A surface that mixes exposed hydrophobic side chains with acids and lysines poses a chemical problem: a binder has to cover the nonpolar groups without leaving the neighbouring charges stripped of water and unpaired. The site considered here was of this kind, formed mainly by a helix and nearby loops of a bacterial response regulatory domain-containing protein.

The target sequence was: MAKRVLVVDDDEGIREVIQLSLESKTDWTVWTAASGKEGISIAQSKPLDLILIDVVMPEEDGIAVYKKLQDRESTRTIPVLLLTGNTDVSDQKEFMALGVDGIITKPFKYEVLAQTIAQTVGW

The starting binder was a nanobody (VHH): EVQLVESGGGLVQPGGSLTLSCAASGFTSDIELMAWYRQAPGKKRELVAYIYSSYNTSYMKSVKGRFTISRDNAKNSVYLQMNSLRAEDTAVYYCAAELGFESPHYWGQGTLVTVSS

Here is the predicted structure of the unmutated complex.
């Protein structure tokens, strides 16, 4: 089933590789945002099935972006996955306690990223 | 010092072929992904193709079937074989590398490809 996904990551190269990886393996439509501000703007204007947010970003980290999405009626119901390099179990439990729909740890294999996402969110 | 050096750009006629090369040096850990991006005048830089490990490749739709990315891990080099070139392939082509998590993409300085009669 076609899905509509937003990727929020400040690194141009990583953002583009994730987009191509997902679109080459699926019939998904993928938007990208370079910042939390851009990501929130897209989430308010596009019909999204998922938002994928890098935790570590300059200016506004992915946790802060998630909290802003939760504060808005138009975006609070969109599933959110966090991308993080943090493998500490207690830190990941803290992320889940915020109400995110899941976590994808770095490094991840690009060839199975779409499968990992679908499995994590129950698609 | 981390360096990516592209070569092989030039002027070629429509329908022609060209091979780009990129040599990586100065990396202290294995490079997980190597890629080619391109930027045409007045346009955003776009991902053309990547190779993850030695075998996992992806291509933008407009080049699939015409371009082939490959790498030689012993030489830390990535190649782009470009066949059936079209005028819209005219751009500066950039080599890029990713070491994995927590690493930004590393970029070369670019090599110009011009497809013109």
């Amino acid at each position: 089933m076609a899905k509509r996904v937003l990727v929020v990551d400040d690194d141009e190269g990583i953002r583009e590789v994730i987009q191509l990886s997902l679109e080459s393996k699926t019939d998904w439509t993928v938007w990208t945002a370079a910042s939390g501000k851009e990501g929130i703007s897209i989430a308010q204007s596009k019909p999204l099935d998922l938002i994928l947010i890098d935790v570590v970003m300059p200016e506004e980290d992915g946790i802060a972006v998630y909290k802003k999405l939760q504060d808005r009626e138009s975006t609070r119901t969109i599933p959110v996955l966090l991308l993080t390099g943090n493998t500490d179990v207690s830190d990941q439990k803290e992320f889940m306690a915020l109400g995110v729909d899941g976590i994808i740890t770095k490094p991840f294999k690009y060839e199975v990223l779409a499968q990992t996402i679908a499995q994590t969110v129950g698609w | 010092e981390v360096q990516l050096v592209e070569s092989g750009g030039g002027l070629v006629q429509p329908g022609g072929s060209l091979t780009l090369s990129c040599a990586a040096s100065g990396f202290t850990s294995d490079i997980e992904l190597m890629a080619w991006y391109r930027q045409a005048p007045g346009k955003k830089r776009e991902l053309v193709a990547y190779i993850y490990s030695s075998y996992n490749t992806s291509y933008m739709k407009s080049v699939k079937g015409r371009f082939t990315i490959s790498r030689d891990n012993a030489k830390n080099s990535v190649y782009l074989q470009m066949n059936s070139l079209r005028a819209e392939d005219t751009a500066v082509y950039y080599c890029a590398a990713e070491l994995g998590f927590e690493s930004p993409h590393y970029w070369g300085q670019g090599t110009l490809v011009t497809v013109s009669s």

All structures and binding effects described here were predicted by computation, not measured. Numbering is sequential along each chain and follows no antibody scheme, and residues belong to the binder unless assigned to the target. Each candidate was made from, and compared with, the best design up to that point, called the working design. The starting nanobody could not be placed reliably on the target.

Substitution of leucine 33 to proline, in CDR1, reduced predicted binding. Neither version had a dependable pose, so no contacts could explain the result. Proline restricts the backbone and lacks an amide hydrogen, which may have disturbed the base of the loop. Leu33 was retained.

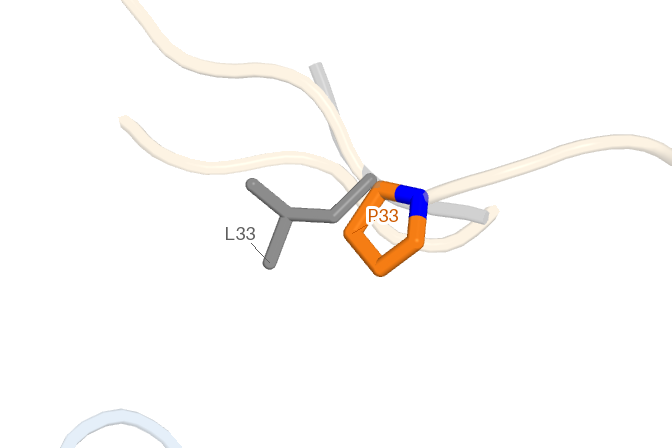
Leucine 33 to proline, with the old binder laid onto the new pose, the old side chain gray and the new one orange; target residues, otherwise blue, were too distant to draw. Dashes in these pictures mark polar contacts in a single prediction; the text follows the consensus of the predictions, so the two can differ.

The candidate carrying histidine 105 to threonine, in CDR3, scored below the working design. Its placement on the target remained uncertain, leaving no structural explanation, and His105 stayed.

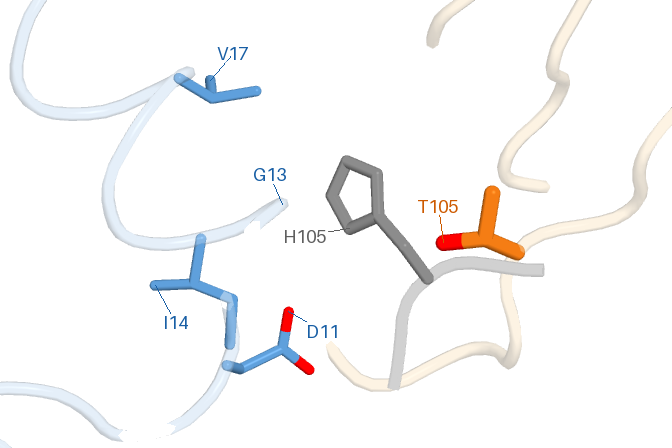
Histidine 105 to threonine, with target Asp11, Gly13, Ile14 and Val17.

With serine 103 to threonine, also in CDR3, predicted binding was greatly improved. A well-defined pose emerged, although Thr103 itself only grazed target Ile14. So marginal a contact hardly accounted for the gain. Threonine adds a methyl branch close to the backbone, and it may have favoured a loop shape that fitted the site. This candidate became the working design.

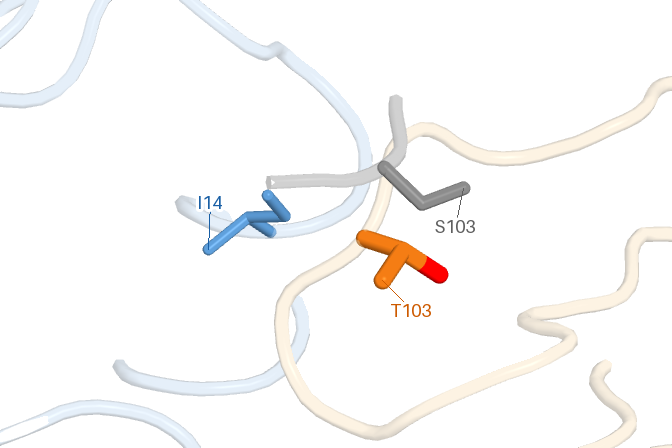
Serine 103 to threonine, beside target Ile14.

Two CDR2 substitutions made together, tyrosine 52 to valine and serine 58 to glycine, reduced predicted binding. Tyr52 had rested against target Glu111 and hydrogen-bonded to both its side chain and backbone, while Ser58 had lain against target Leu20 and hydrogen-bonded to target Ser24. The smaller replacements scarcely reached these partners, and Leu33 took over from Tyr50 against target Val17. This candidate alone could not assign the loss to either substitution, and neither was kept.

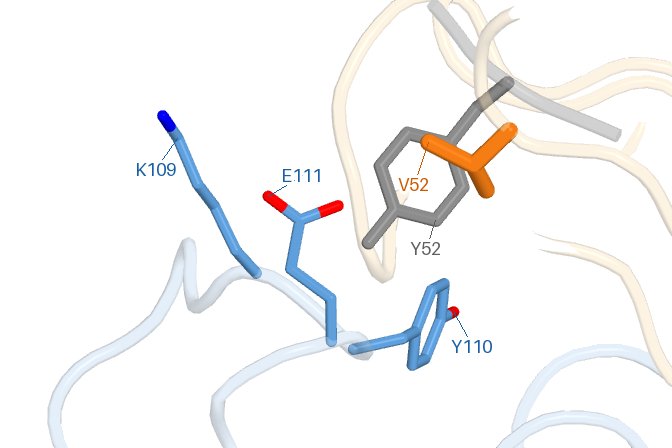
Tyrosine 52 to valine, with target Lys109, Tyr110 and Glu111.

Changing tyrosine 52 to threonine by itself improved predicted binding. Thr52 gave up the hydrogen bonds to target Glu111 and made no persistent contact of its own, while Leu33 gained packing against target Val17. The tyrosine's bonds were evidently dispensable, and removing its bulky ring may have let neighbouring nonpolar groups settle onto the helix. Thr52 was carried forward alongside Thr103.

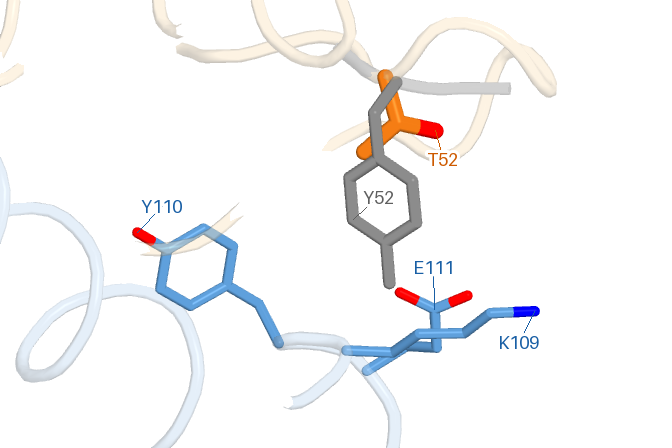
Tyrosine 52 to threonine, near target Lys109, Tyr110 and Glu111.

A candidate with proline 104 to serine, in CDR3, scored below the working design and was set aside. Pro104 had only brushed target Asp11 and Ile14, and the serine held no lasting contact. Trp107 moved from target Glu12 to target Gly13, where Tyr37 also gained packing. Since the proline touched so little, its value probably lay in restraining the loop.

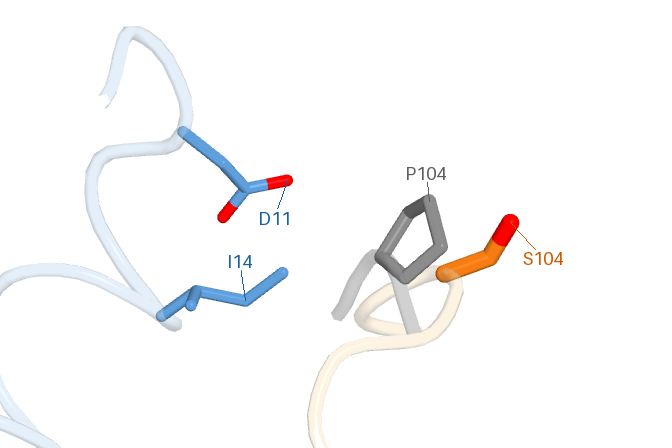
Proline 104 to serine, with target Asp11 and Ile14.

Substituting phenylalanine 101 to serine, in CDR3, left predicted binding essentially unchanged. The ring had lain across target Phe108, Lys109 and Tyr110. Serine still met both aromatic residues and added a hydrogen bond to the backbone of target Phe108, while Glu102 lost its own bond to that backbone. New hydrogen bonds from Ser54 to target Glu111 and from Asn56 to target Lys25 may have helped balance the lost surface. The working design kept Phe101.

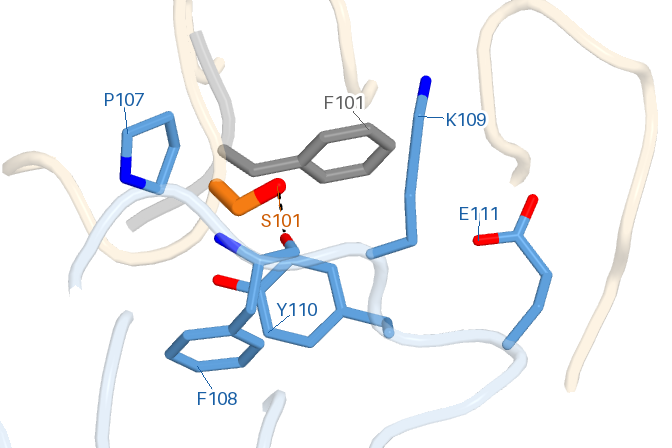
Phenylalanine 101 to serine, beside the target segment from Pro107 to Glu111.

When asparagine 56 to aspartate, in CDR2, was combined with proline 104 to serine, the candidate scored about level with the working design. Asp56 preserved the asparagine's packing against target Glu111 and formed a salt bridge with target Lys25, at the price of bringing two acids close together. Ser104 again had no stable partner. Because the serine alone had been unfavourable, the aspartate probably offset its cost. The pair was not adopted.

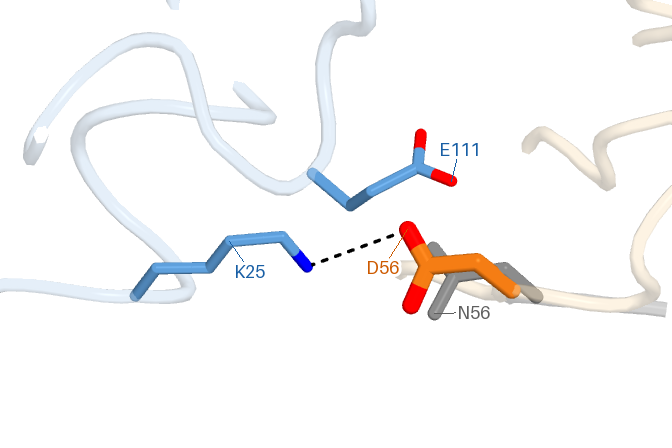
Asparagine 56 to aspartate, with target Lys25 and Glu111.

Glutamate 98 to leucine, in CDR3, sharply reduced predicted binding. Glu98 had both packed against and hydrogen-bonded to target Tyr110, whereas leucine made only glancing contact with target Gly13, Val17 and Tyr110. The losses spread along the loop: Phe101 left target Lys109, and Glu102 lost its packing against target Lys106 and its bond to the backbone of target Phe108. Glu98, which was retained, may therefore have helped organise CDR3 as a whole.

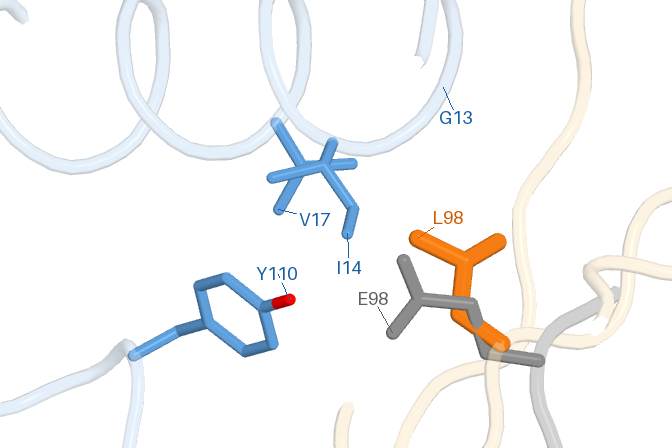
Glutamate 98 to leucine, with target Gly13, Ile14, Val17 and Tyr110.

The candidate bearing serine 58 to arginine scored far below the working design and was discarded. Serine had fitted against target Leu20 and Ser24, but with arginine no reliable complex was obtained. A plausible reading was that this position lay too close to the helix to accommodate a long, charged side chain.

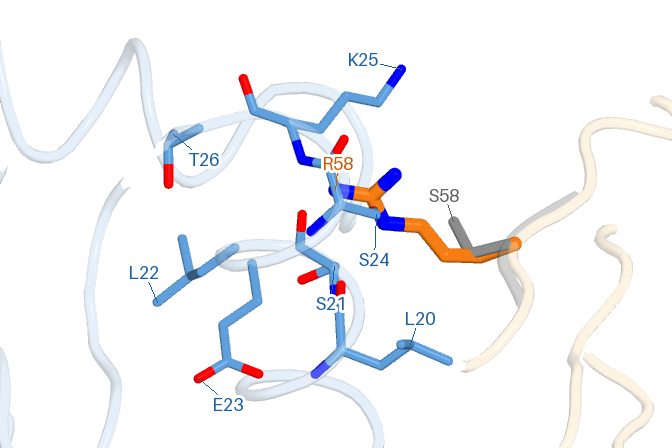
Serine 58 to arginine, laid onto the earlier design's pose, with target residues Leu20 through Thr26.

After substitution of leucine 33 to lysine, predicted binding was greatly reduced. In the working design, Leu33 sat against target Val17 and Tyr110, whereas the lysine variant could not be positioned with confidence. Burying a charge on this largely nonpolar patch would be expected to cost hydration without supplying a counter-charge. The leucine stayed.

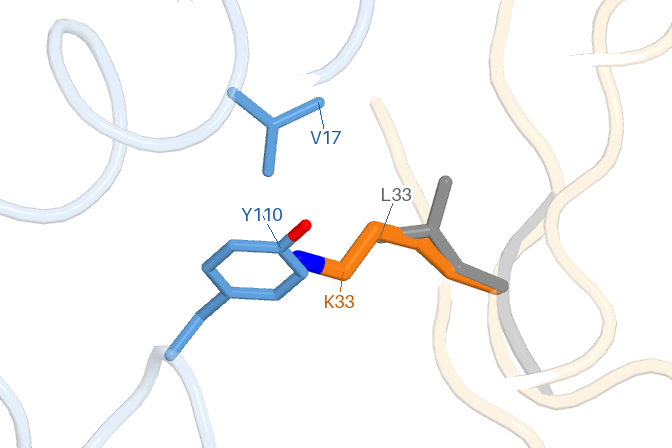
Leucine 33 to lysine, laid onto the earlier design's pose, with target Val17 and Tyr110.

Shortening glutamate 102 to aspartate, in CDR3, reduced predicted binding. Glu102 had extended along target Lys106, Pro107, Phe108 and Tyr110, with hydrogen bonds to the last two. Aspartate formed a salt bridge with target Lys106 but packed against that residue alone, and its charge lay near target Asp54. The ion pair apparently did not repay the lost reach and the added repulsion, and Glu102 was kept.

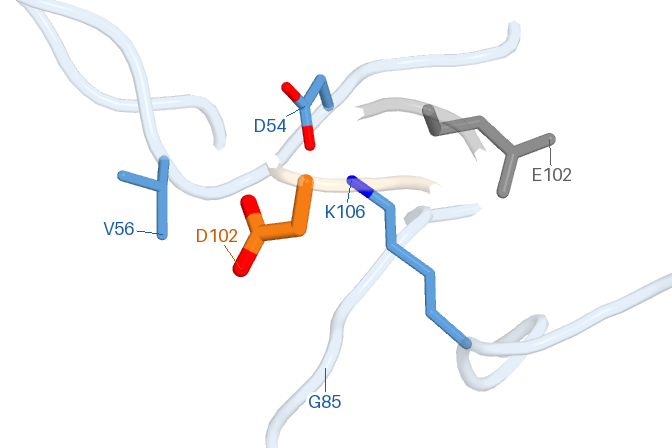
Glutamate 102 to aspartate, with the old binder laid onto the new pose, near target Asp54, Val56, Gly85 and Lys106.

Serine 58 to glycine, this time alone, gave a candidate that scored below the working design. Without a side chain, the position lost its hydrogen bond to target Ser24 and most of its contact with target Leu20. Tyr59 and Lys64 gained bonds to target Ser24, but framework contacts were lost, including a salt bridge from Arg45 to target Glu12. Glycine was not adopted, and its cost suggested that it had contributed to the earlier loss alongside Val52.

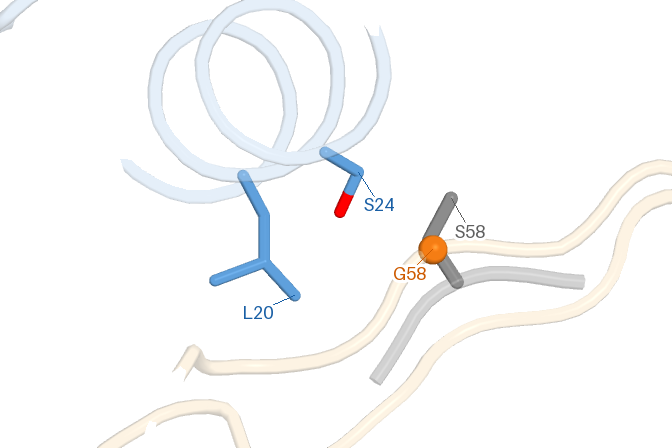
Serine 58 to glycine, with target Leu20 and Ser24.

Pairing asparagine 56 to aspartate with serine 58 to alanine improved predicted binding. Asp56 again formed a salt bridge with target Lys25, and Ala58 kept the packing against target Leu20 without the serine's hydrogen bond. New hydrogen bonds appeared along the helix, from Tyr50 to target Ser21 and from the backbones of Thr57 and Tyr59 to target Lys25 and Ser24, respectively. Meanwhile, Tyr37 lost contacts with target Gly13 and Glu16, and Glu98 lost its bond to target Tyr110, so that bond alone was unlikely to explain the earlier cost of Leu98. The contributions of the two substitutions could not be separated, and both entered the working design.

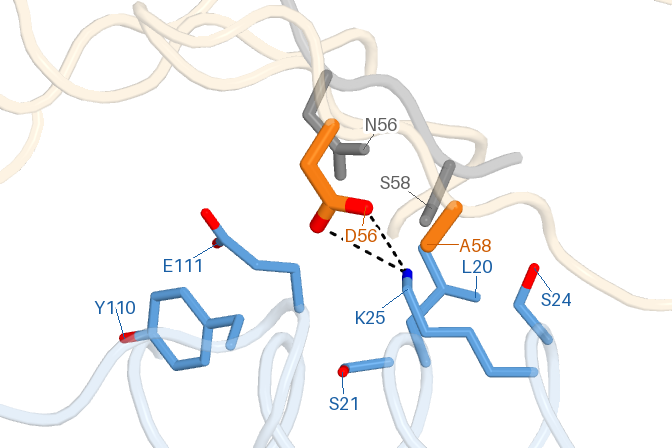
Serine 58 to alanine and asparagine 56 to aspartate, with target residues including Leu20, Ser24, Lys25 and Glu111.

A candidate combining aspartate 56 to glycine with tyrosine 59 to methionine scored far below this working design. Gly56 could not bridge to target Lys25 and hardly reached target Glu111. Met59 only skimmed target Leu20, and the bonds from positions 57, 59 and 64 to target Ser24 and Lys25 disappeared. This end of the interface seemed to have loosened, although either substitution could have been responsible. Neither was carried forward.

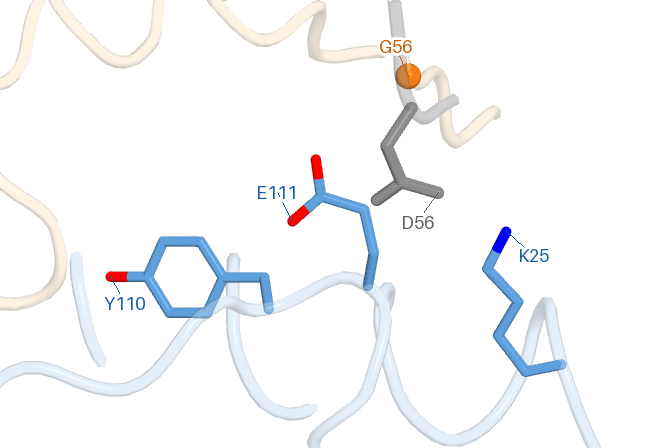
Aspartate 56 to glycine, with target Lys25, Tyr110 and Glu111.

With tyrosine 50 to isoleucine, in CDR2, predicted binding was strongly reduced. Isoleucine still covered target Val17 and Leu20 but lost both the packing and the hydrogen bond at target Ser21. The bonds from Thr57, Tyr59 and Lys64 to the helix also vanished. Hydrophobicity alone thus appeared insufficient, and the longer, hydroxyl-tipped ring may have set how CDR2 lay on the helix. Tyr50 was retained.

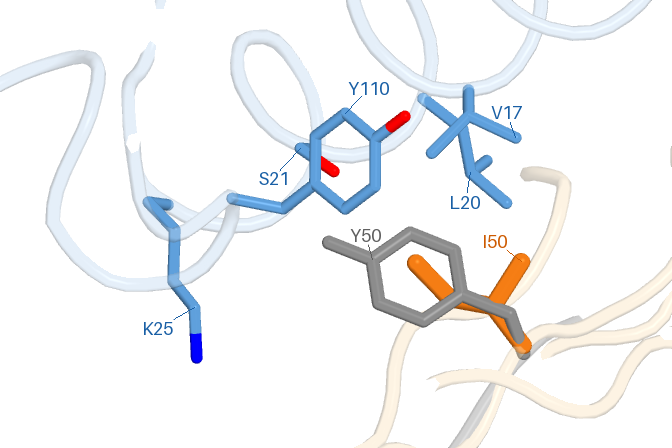
Tyrosine 50 to isoleucine, with target Val17, Leu20, Ser21, Lys25 and Tyr110.

Changing phenylalanine 101 to tyrosine reduced predicted binding. In the working design, Phe101 now contacted target Lys106, Pro107, Phe108 and Tyr110, whereas tyrosine met only target Phe108 and Lys109. The nanobody shifted, and Tyr50, Thr57 and Tyr59 lost their hydrogen bonds to the helix. The added hydroxyl may have been hard to accommodate in the existing pose, and the substitution was dropped.

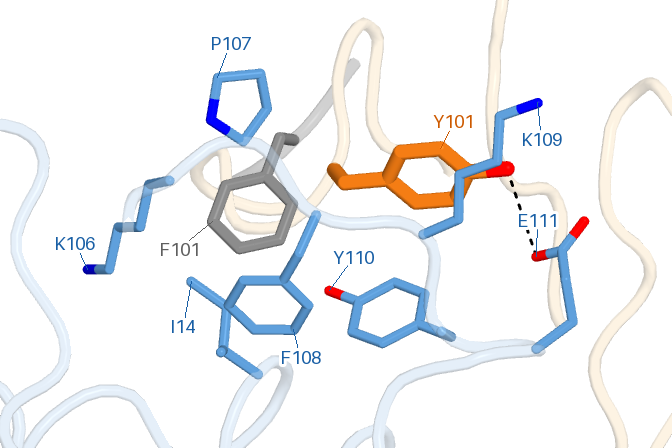
Phenylalanine 101 to tyrosine, with target Ile14 and the target segment from Lys106 to Glu111.

The charge reversal of glutamate 102 to lysine scored below the working design. Glu102 by now formed a salt bridge with target Lys106 while lying near target Asp9 and Asp54. Lysine paired with both acids and kept contact with target Ile14, but the binder moved and the same three CDR2 hydrogen bonds were lost. Better local charge matching apparently came at the expense of the overall fit, and Glu102 remained.

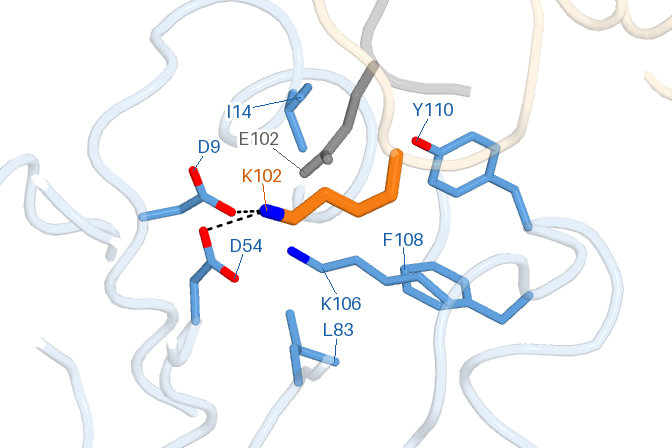
Glutamate 102 to lysine, with target residues including Asp9, Ile14, Asp54 and Lys106.

Phenylalanine 101 to serine, repeated in the updated working design, again left predicted binding about unchanged. Serine contacted target Phe108 and Tyr110 and bonded to the backbone of the former. The three CDR2 hydrogen bonds were lost here too, while Tyr37 regained contacts with target Gly13 and Glu16. Those bonds could evidently be traded for others, so their loss was at most a partial explanation for the preceding results. Phe101 was left in place.

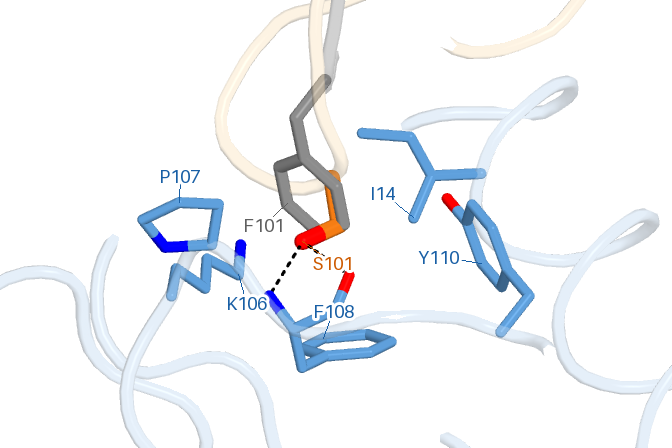
Phenylalanine 101 to serine, with target Ile14, Lys106, Pro107, Phe108 and Tyr110.

The best design overall carried tyrosine 52 to threonine, asparagine 56 to aspartate, serine 58 to alanine and serine 103 to threonine. Its predicted binding was greatly improved over that of the starting nanobody, and its interface was modelled with confidence.

Its sequence was: EVQLVESGGGLVQPGGSLTLSCAASGFTSDIELMAWYRQAPGKKRELVAYITSSYDTAYMKSVKGRFTISRDNAKNSVYLQMNSLRAEDTAVYYCAAELGFETPHYWGQGTLVTVSS

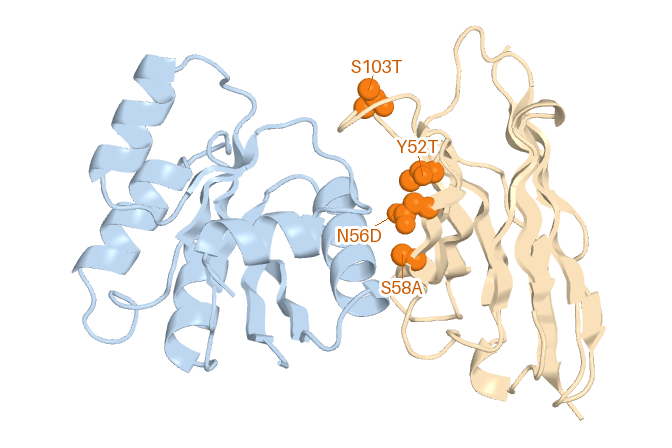
The whole final complex, with the target pale blue, the binder pale orange and the side chains that differ from the start as orange spheres.

Taken together, the predictions favoured a binder that covered target Val17 and Leu20 with Leu33, framework Leu47, Tyr50 and Ala58. Position 33 suited a nonpolar side chain, position 50 a tyrosine able to reach target Ser21, and position 58 a small residue with at least a methyl group. Polar contacts bordered this patch. An acid at position 56 paired with target Lys25 despite the nearby target Glu111, which accepted a hydrogen bond from Ser54, while Thr57, Tyr59 and Lys64 bonded to target Ser24 or Lys25. At position 52, threonine was preferred to tyrosine even without a contact of its own.

Against the target loop from Lys106 to Tyr110, the predictions favoured glutamate at position 102 and accepted either phenylalanine or serine at position 101. Glu98, Thr103 and Pro104 mattered more than their final contacts suggested, probably by shaping CDR3. The single changes most strongly disfavoured were long, positively charged side chains at positions 33 and 58, isoleucine at 50 and leucine at 98, and the joint replacement of Asp56 and Tyr59 was also very costly. Glycine at 58, tyrosine at 101, aspartate or lysine at 102 and serine at 104 were disfavoured less severely. A new salt bridge or hydrogen bond did not by itself improve predicted binding, which appeared to depend on how the helix and the loop were engaged together.